# Mutating a minibinder against a Brevibacillus lipoyl-binding domain

The target is a lipoyl-binding domain-containing protein from Brevibacillus.

Target sequence: MPIAVKVPKLGSSVKSGVLVRWLKEVGSFVAEGEAIAEIETEKITLDVEAPATGMIMIHYVSEEEIFSLDAVIALIEAV

Starting binder sequence: SRLPLPKTPAERREYDQINLQRSRDALAELLAEREAAIAAGAAEAEVAEIDDIIDIVLRMIAKYQRELA

Co-folded model of the target and the binder:
């Protein structure tokens, strides 16, 4: 079952972020709650956690890329 | 306009120190926002949204404290 990974809501004034680094590569098996990306915003830097246990299939955002916080940043094939 | 992304262990430590302080500042702002919302009669759902962000920030502060210890 494909599950979209998104940055959690940080309030209406925070619109964009930069992907500081991927903590897990495409093809990695991850557990729900495991940190998979580090994101910097104007307000804070945070880890994005896997929303489900499964395999990371796609990174939609590259390291050092600025992206909209509304975007899906990865896809997990959930078990 | 953004912080330089860290490439070395020394740069990583400095980046994490700056982000710890930013997280503490964000927590103070969120707590004030929460208090103001309650005083203004905000719905439980509105306060819960603020609390969800506070939880994220508290977890990041704890992470940075462990990594920088």
């Amino acid at each position: 079952m494909p599950i979209a990974v998104k940055v959690p809501k940080l309030g209406s004034s925070v619109k964009s972020g930069v992907l500081v680094r991927w903590l897990k590569e495409v093809g990695s098996f991850v557990a729900e709650g495991e940190a998979i990306a580090e994101i910097e915003t104007e307000k804070i830097t945070l880890d994005v956690e896997a929303p489900a246990t499964g395999m990371i299939m796609i990174h939609y955002v590259s390291e050092e890329e600025i992206f909209s916080l509304d975007a899906v940043i990865a896809l997990i094939e959930a078990v | 306009s953004r912080l330089p992304l860290p490439k070395t262990p020394a740069e990583r430590r400095e980046y994490d120190q700056i982000n710890l302080q930013r997280s503490r500042d964000a927590l103070a702002e969120l707590l004030a926002e929460r208090e103001a919302a309650i005083a203004a009669g905000a719905a439980e759902a509105e306060v819960a949204e603020i609390d969800d962000i506070i939880d994220i920030v508290l977890r990041m502060i704890a992470k940075y404290q462990r990594e920088l210890a």

Every structure and outcome here is a computed prediction, with no laboratory measurement behind it.

## Round 1: D16->Y

The first mutation is D16->Y, and predicted affinity for the target worsens. In the starting design, our initial reference, D16 on helix 1 sits near the like-charged target E38. Tyrosine removes that repulsion, rests against E38 and hydrogen bonds to both E38 and target R21.

Helix 2 gains contacts too, but binder Y15 stops packing against target E40, and binder R2 and N19 lose hydrogen bonds to target S16 and T45, respectively. These losses may outweigh the gains, and D16 stays.

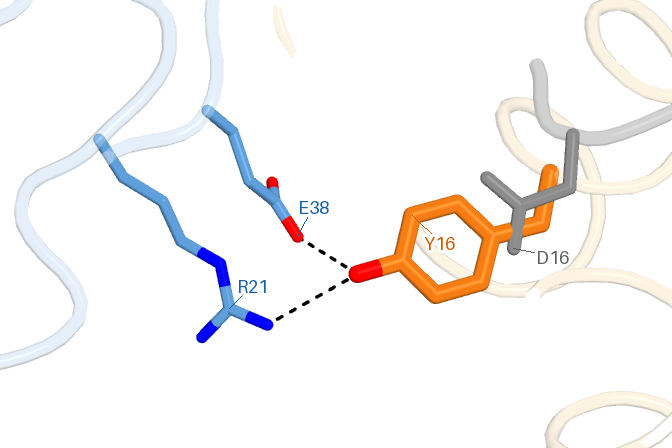
D16->Y beside target R21 and E38, with the old side chain in gray, the new one in orange and target residues in blue. These views use one predicted model apiece and draw its polar contacts as dashes; the text follows the consensus of the predictions, so the two can differ.

## Round 2: R22->K

R22->K is predicted to be favorable for binding. The arginine, on helix 1, forms a salt bridge with target E40 and hydrogen bonds to the backbone of target T41 and E42. Lysine keeps only the bond to E42, while binder E29 gains a salt bridge with target K43.

The smaller charged group may let the helix settle better against this turn of the target. The K22 design becomes the reference.

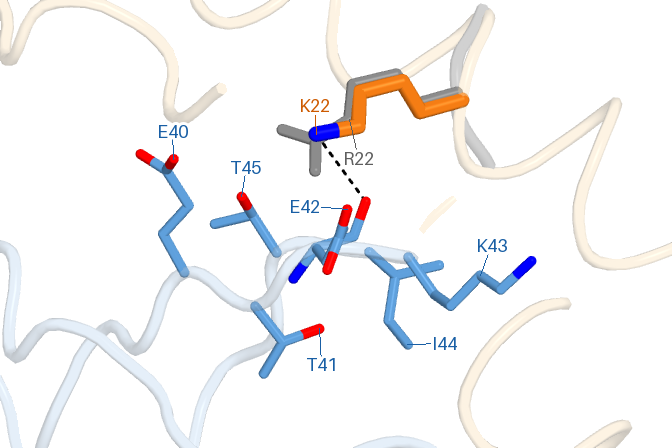
R22->K with target E40, T41, E42, K43, I44 and T45.

## Round 3: R12->K

With R12->K, the binder is predicted to hold the target far less tightly. R12 on helix 1 makes a salt bridge with target E38 while lying close to the positive target R21. The lysine variant cannot be placed reliably on the target, so its contacts are unknown.

Positive charge alone seems insufficient here, and arginine's reach or its broad hydrogen-bonding group may matter. The reference keeps R12.

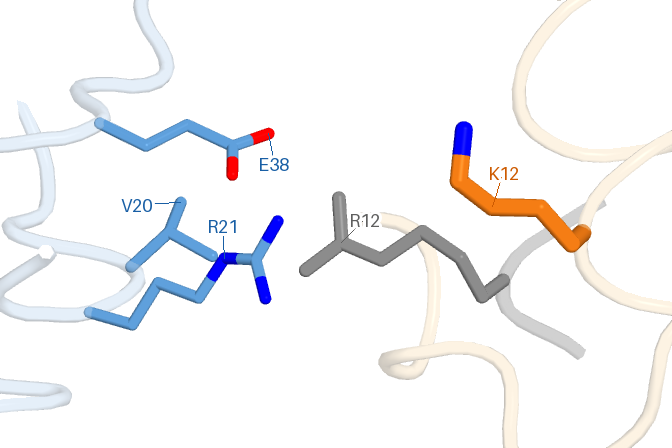
R12->K with target V20, R21 and E38.

## Round 4: K63->E

The model says K63->E greatly weakens the interface. K63 on helix 2 pairs with target D47, and with glutamate in its place no dependable binding arrangement emerges. Reversing the charge would turn an attraction into a repulsion, a likely reason for so large a drop. The mutation is discarded.

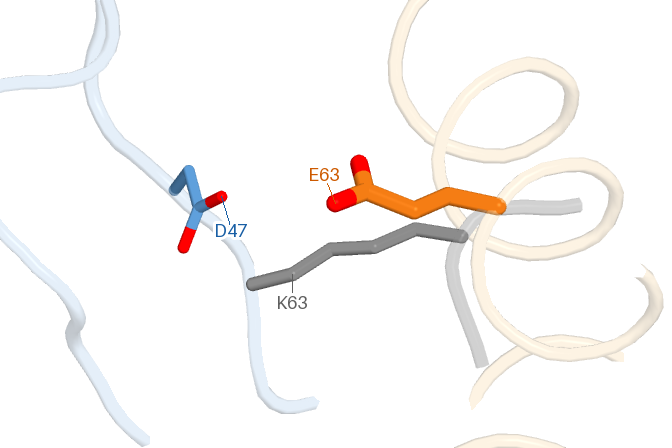
K63->E beside target D47.

## Round 5: K7->M

Next comes K7->M, and computed affinity falls sharply. In the reference, K7 lies in the loop before helix 1 and forms a salt bridge with target E64. Methionine is similarly long but uncharged, and the variant's position on the target is uncertain. The charge pair may help tether this loop, and K7 is retained.

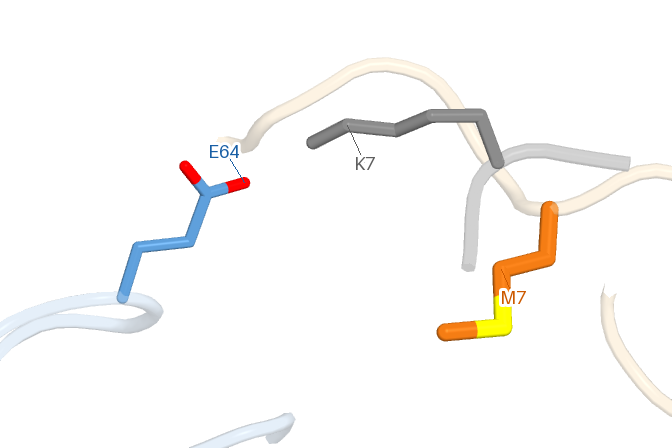
K7->M near target E64, with the variant laid onto the earlier design's pose.

## Round 6: L3->F

L3->F comes out as unfavorable in the prediction. In the reference, this loop residue makes a backbone hydrogen bond to target E40, whereas phenylalanine has no lasting contact with the target.

A side chain can affect a backbone contact: the larger ring may shift the loop out of position. L3 stays.

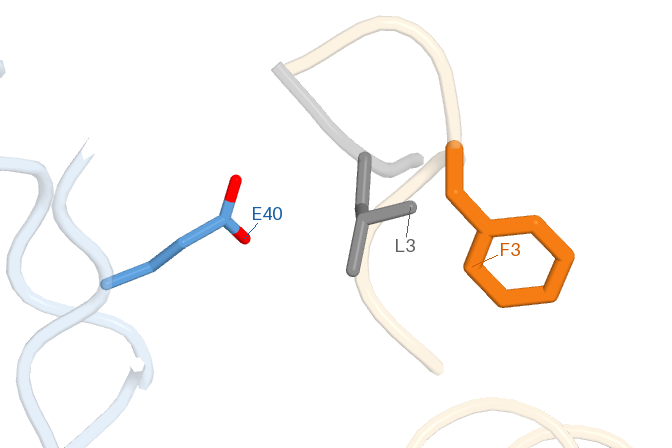
L3->F beside target E40.

## Round 7: I53->H

With I53->H, the modelled binder appears to bind less tightly. I53 on helix 2 lies against L10, a hydrophobic residue in a target loop. Histidine still meets L10, but binder V57, a helical turn away, loses its contact with target I44. A flat, polar ring probably fits this nonpolar patch less well than isoleucine, and the reference is unchanged.

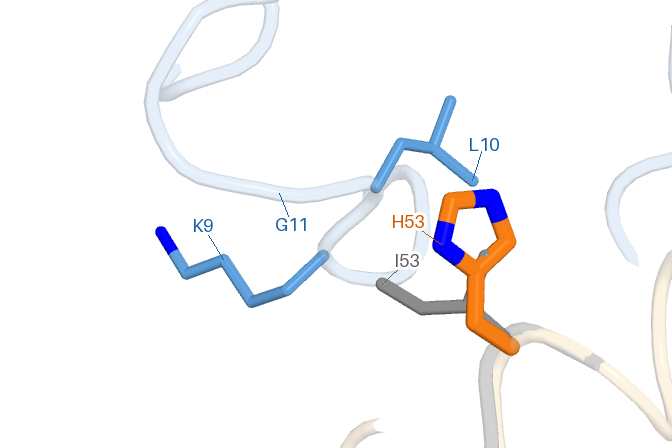
I53->H with target K9, L10 and G11.

## Round 8: I53->L

According to the model, I53->L weakens the interface. Leucine preserves the packing against target L10, yet the salt bridge between binder E29 and target K43 disappears.

Leucine matches isoleucine in size and is also nonpolar, so hydrophobicity is not the whole requirement. Taken with histidine, it suggests that isoleucine's particular shape helps align the surrounding contacts. I53 is kept.

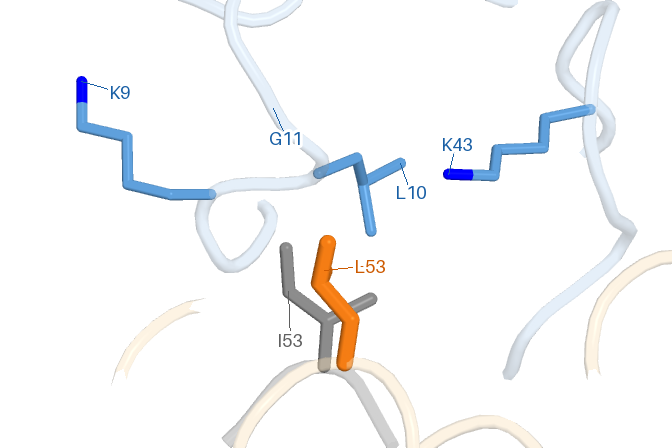
I53->L with target K9, L10, G11 and K43.

## Round 9: R59->H

This round tests R59->H, and predicted affinity is much worse. R59 on helix 2 forms a salt bridge with target E49 in the reference, while histidine only grazes that residue. Being shorter and mostly neutral, histidine probably lacks both the reach and the charge for this pairing. The reference retains R59.

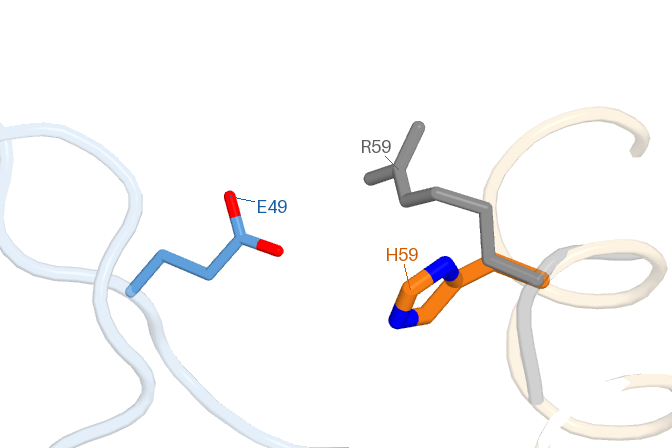
R59->H beside target E49.

## Round 10: A26->F

For A26->F, the computed effect on binding is favorable. The small alanine on helix 1 hardly reaches target I44, whereas phenylalanine packs against both I44 and target K43. Binder K22 also gains a hydrogen bond to the backbone of target T41, and binder M60 trades its contact with target D47 for one with I44.

The ring plausibly fills spare room, covering the isoleucine and the nonpolar stem of the target's lysine. This design, carrying R22->K + A26->F, becomes the reference.

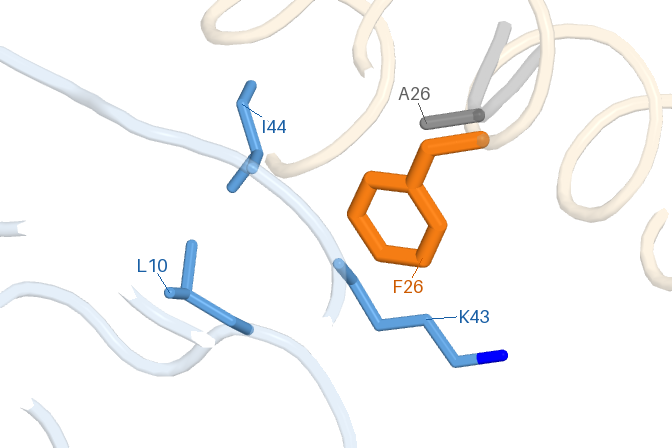
A26->F with target L10, K43 and I44.

## Round 11: A48->R

With A48->R, the binder is expected to bind about as tightly as the reference. Position 48 is on helix 2, and neither alanine nor arginine makes a consistent contact with the target. That probably explains why so large a change in size and charge is tolerated. The mutation is not carried forward.

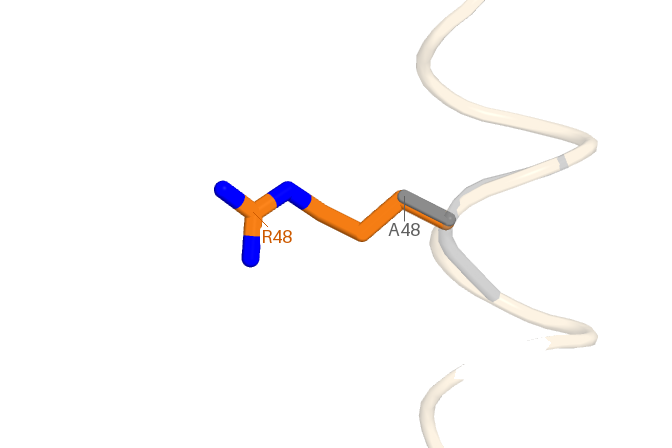
A48->R, with no target residue close enough to be drawn.

## Round 12: R2->H

The model says R2->H leaves the interface about as strong as before. In the reference, R2 in the binder's N-terminal loop only brushes target E40. Histidine packs against target V18 and E40, but these added contacts bring no clear benefit, perhaps because the chain end is mobile. The reference keeps R2.

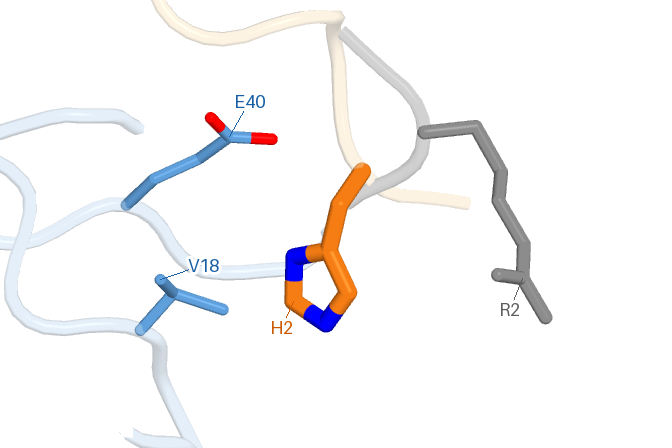
R2->H with target V18 and E40.

## Round 13: R12->A

The mutation here is R12->A, and predicted affinity declines. Alanine loses touch with the target, giving up the salt bridge to target E38 along with the like-charge approach to target R21. Binder Y15 leaves target V20 and moves its hydrogen bond from target E40 to E38, and binder L5 parts from target E64.

Binder K22 gains contacts with target E40 and I44, apparently without making up the difference. R12 may therefore help position its neighbors, and it stays.

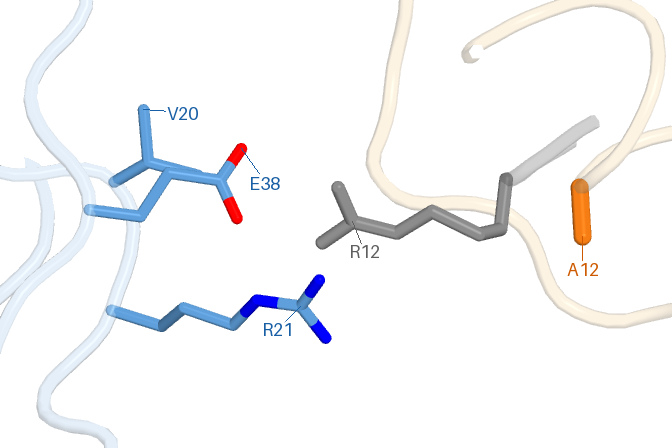
R12->A with target V20, R21 and E38.

## Round 14: V57->W

V57->W is predicted to be strongly unfavorable. V57 on helix 2 sits against target I44, which binder F26 and M60 also touch. With tryptophan, the model finds no convincing way to dock the binder. The likeliest reading is that this well-filled region has no room for so bulky a side chain. V57 is retained.

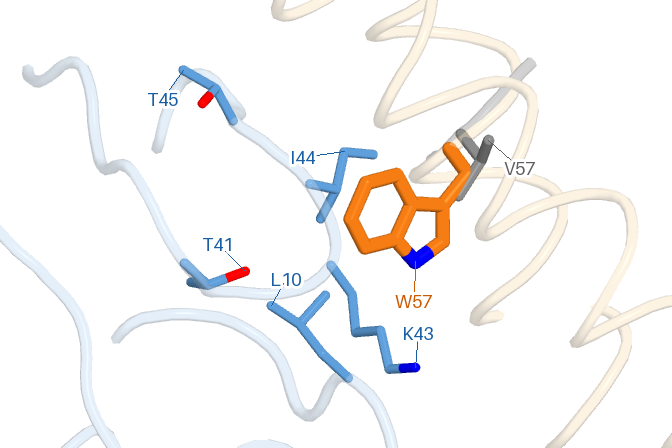
V57->W laid onto the earlier design's pose, with target L10, T41, K43, I44 and T45.

## Round 15: Y15->Q

With Y15->Q, the binder appears in the prediction to bind less tightly. Y15 on helix 1 packs against target V20 and E40 and hydrogen bonds to E40. Glutamine maintains none of this. Binder L5 also loses target V20 and E64, and the salt bridge from binder R12 to target E38 breaks.

Although binder K22 picks up target E40 and I44, the ring seems to support a cluster that a flexible polar side chain cannot hold together. Y15 stays.

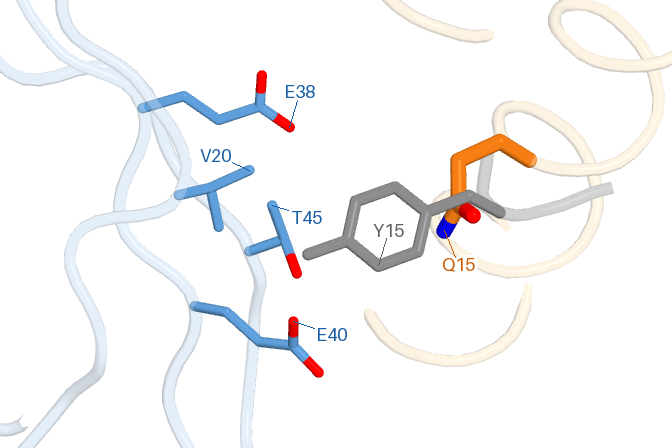
Y15->Q with target V20, E38, E40 and T45.

## Round 16: Y15->W

The model indicates that Y15->W weakens the interface. Tryptophan keeps the contact with target V20 and reaches target T45, but loses tyrosine's packing and hydrogen bond with target E40. Binder R2 and K22 form salt bridges with E40 instead, K22 meets target I44, and binder D16 is no longer close to target E38.

Those changes look helpful, yet they are not enough. Together with glutamine, this suggests that the site prefers tyrosine's combination of ring and hydroxyl. The reference is unchanged.

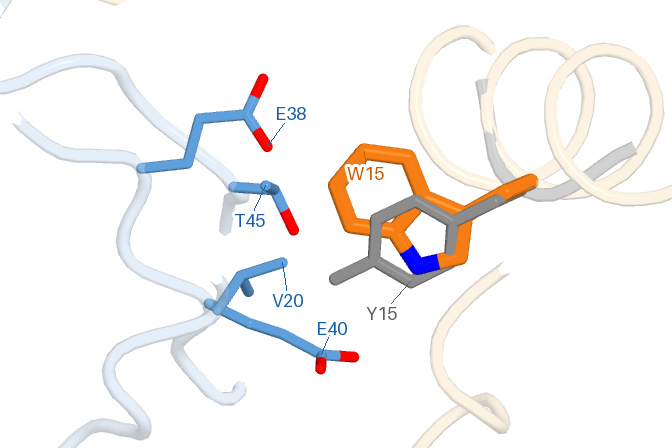
Y15->W with target V20, E38, E40 and T45.

## Round 17: K63->M

K63->M is tried, and computed affinity worsens. Methionine retains a long side chain on helix 2 but makes only glancing contact with target D47, where lysine forms a salt bridge. Removing the charge costs less than reversing it did against the earlier reference, as expected if attraction to D47 is what matters. K63 is kept.

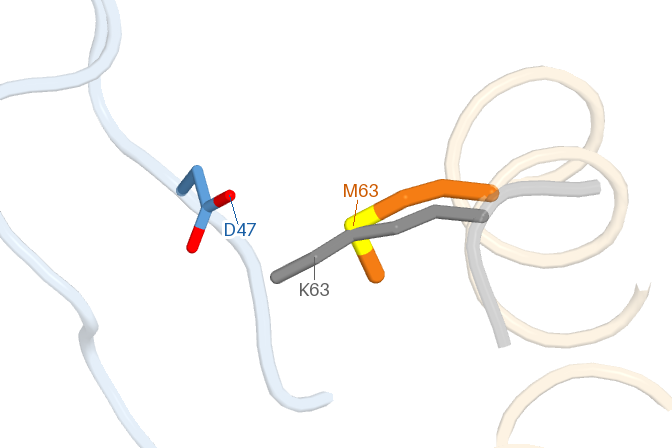
K63->M beside target D47.

## Round 18: R12->V

The prediction for R12->V is unfavorable. Valine makes no stable target contact, so the salt bridge to target E38 is gone. As with alanine, binder Y15 leaves target V20 and switches its hydrogen bond from target E40 to E38, while binder L5 loses target E64. New salt bridges from binder R2 to E64 and binder K22 to E40 do not appear to compensate.

The position seems to need arginine specifically, and R12 stays. The contacts do not explain why lysine suffers a larger drop than either uncharged residue.

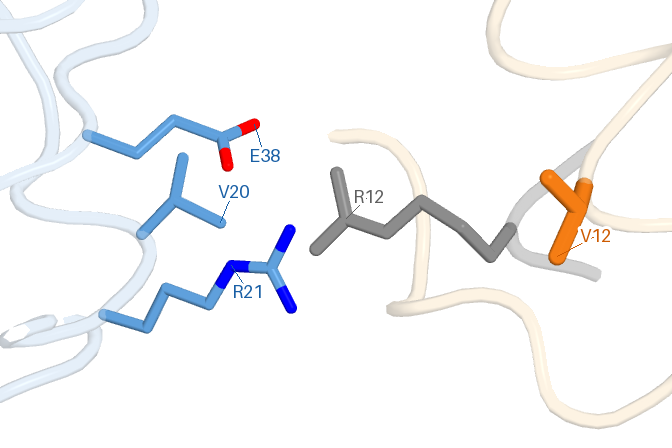
R12->V with target V20, R21 and E38.

## The resulting design: R22->K + A26->F

The best design overall is the reference from round 10. It carries R22->K + A26->F and is predicted to bind far better than the start, with a confidently modelled interface.

Final binder sequence: SRLPLPKTPAERREYDQINLQKSRDFLAELLAEREAAIAAGAAEAEVAEIDDIIDIVLRMIAKYQRELA

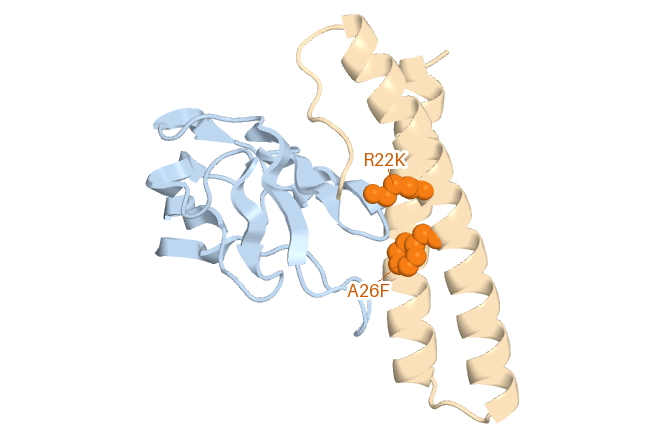
The whole final complex, with the target in pale blue, the binder in pale orange and the side chains that differ from the start as orange spheres.

## What this target wants from a binder

The predictions favor closely fitted nonpolar side chains around target I44 and L10. On the binder, that means a phenylalanine ring at 26, isoleucine at 53 and a compact valine at 57. Binder I56 and M60 extend this patch to target P8 and L46, although neither is tested by mutation.

They also favor positive residues facing the target's acidic ones: binder K7 with target E64, R12 with E38 and K63 with D47. Binder R59 is worth keeping too, though its salt bridge to target E49 is not among the final contacts.

Along helix 1, tyrosine is preferred at 15, where it spans target V20 and E40. Lysine is preferred to arginine at 22, beside the backbone of target T41, while binder E29 pairs with target K43.

The predictions argue against removing or reversing the paired positive charges, exchanging R12 or I53 even for close relatives, and placing bulky rings at binder positions 3, 16 or 57. The mutations tried at positions 2 and 48 make little difference. Judge each mutation across the whole interface, since a new local contact can come at the cost of others.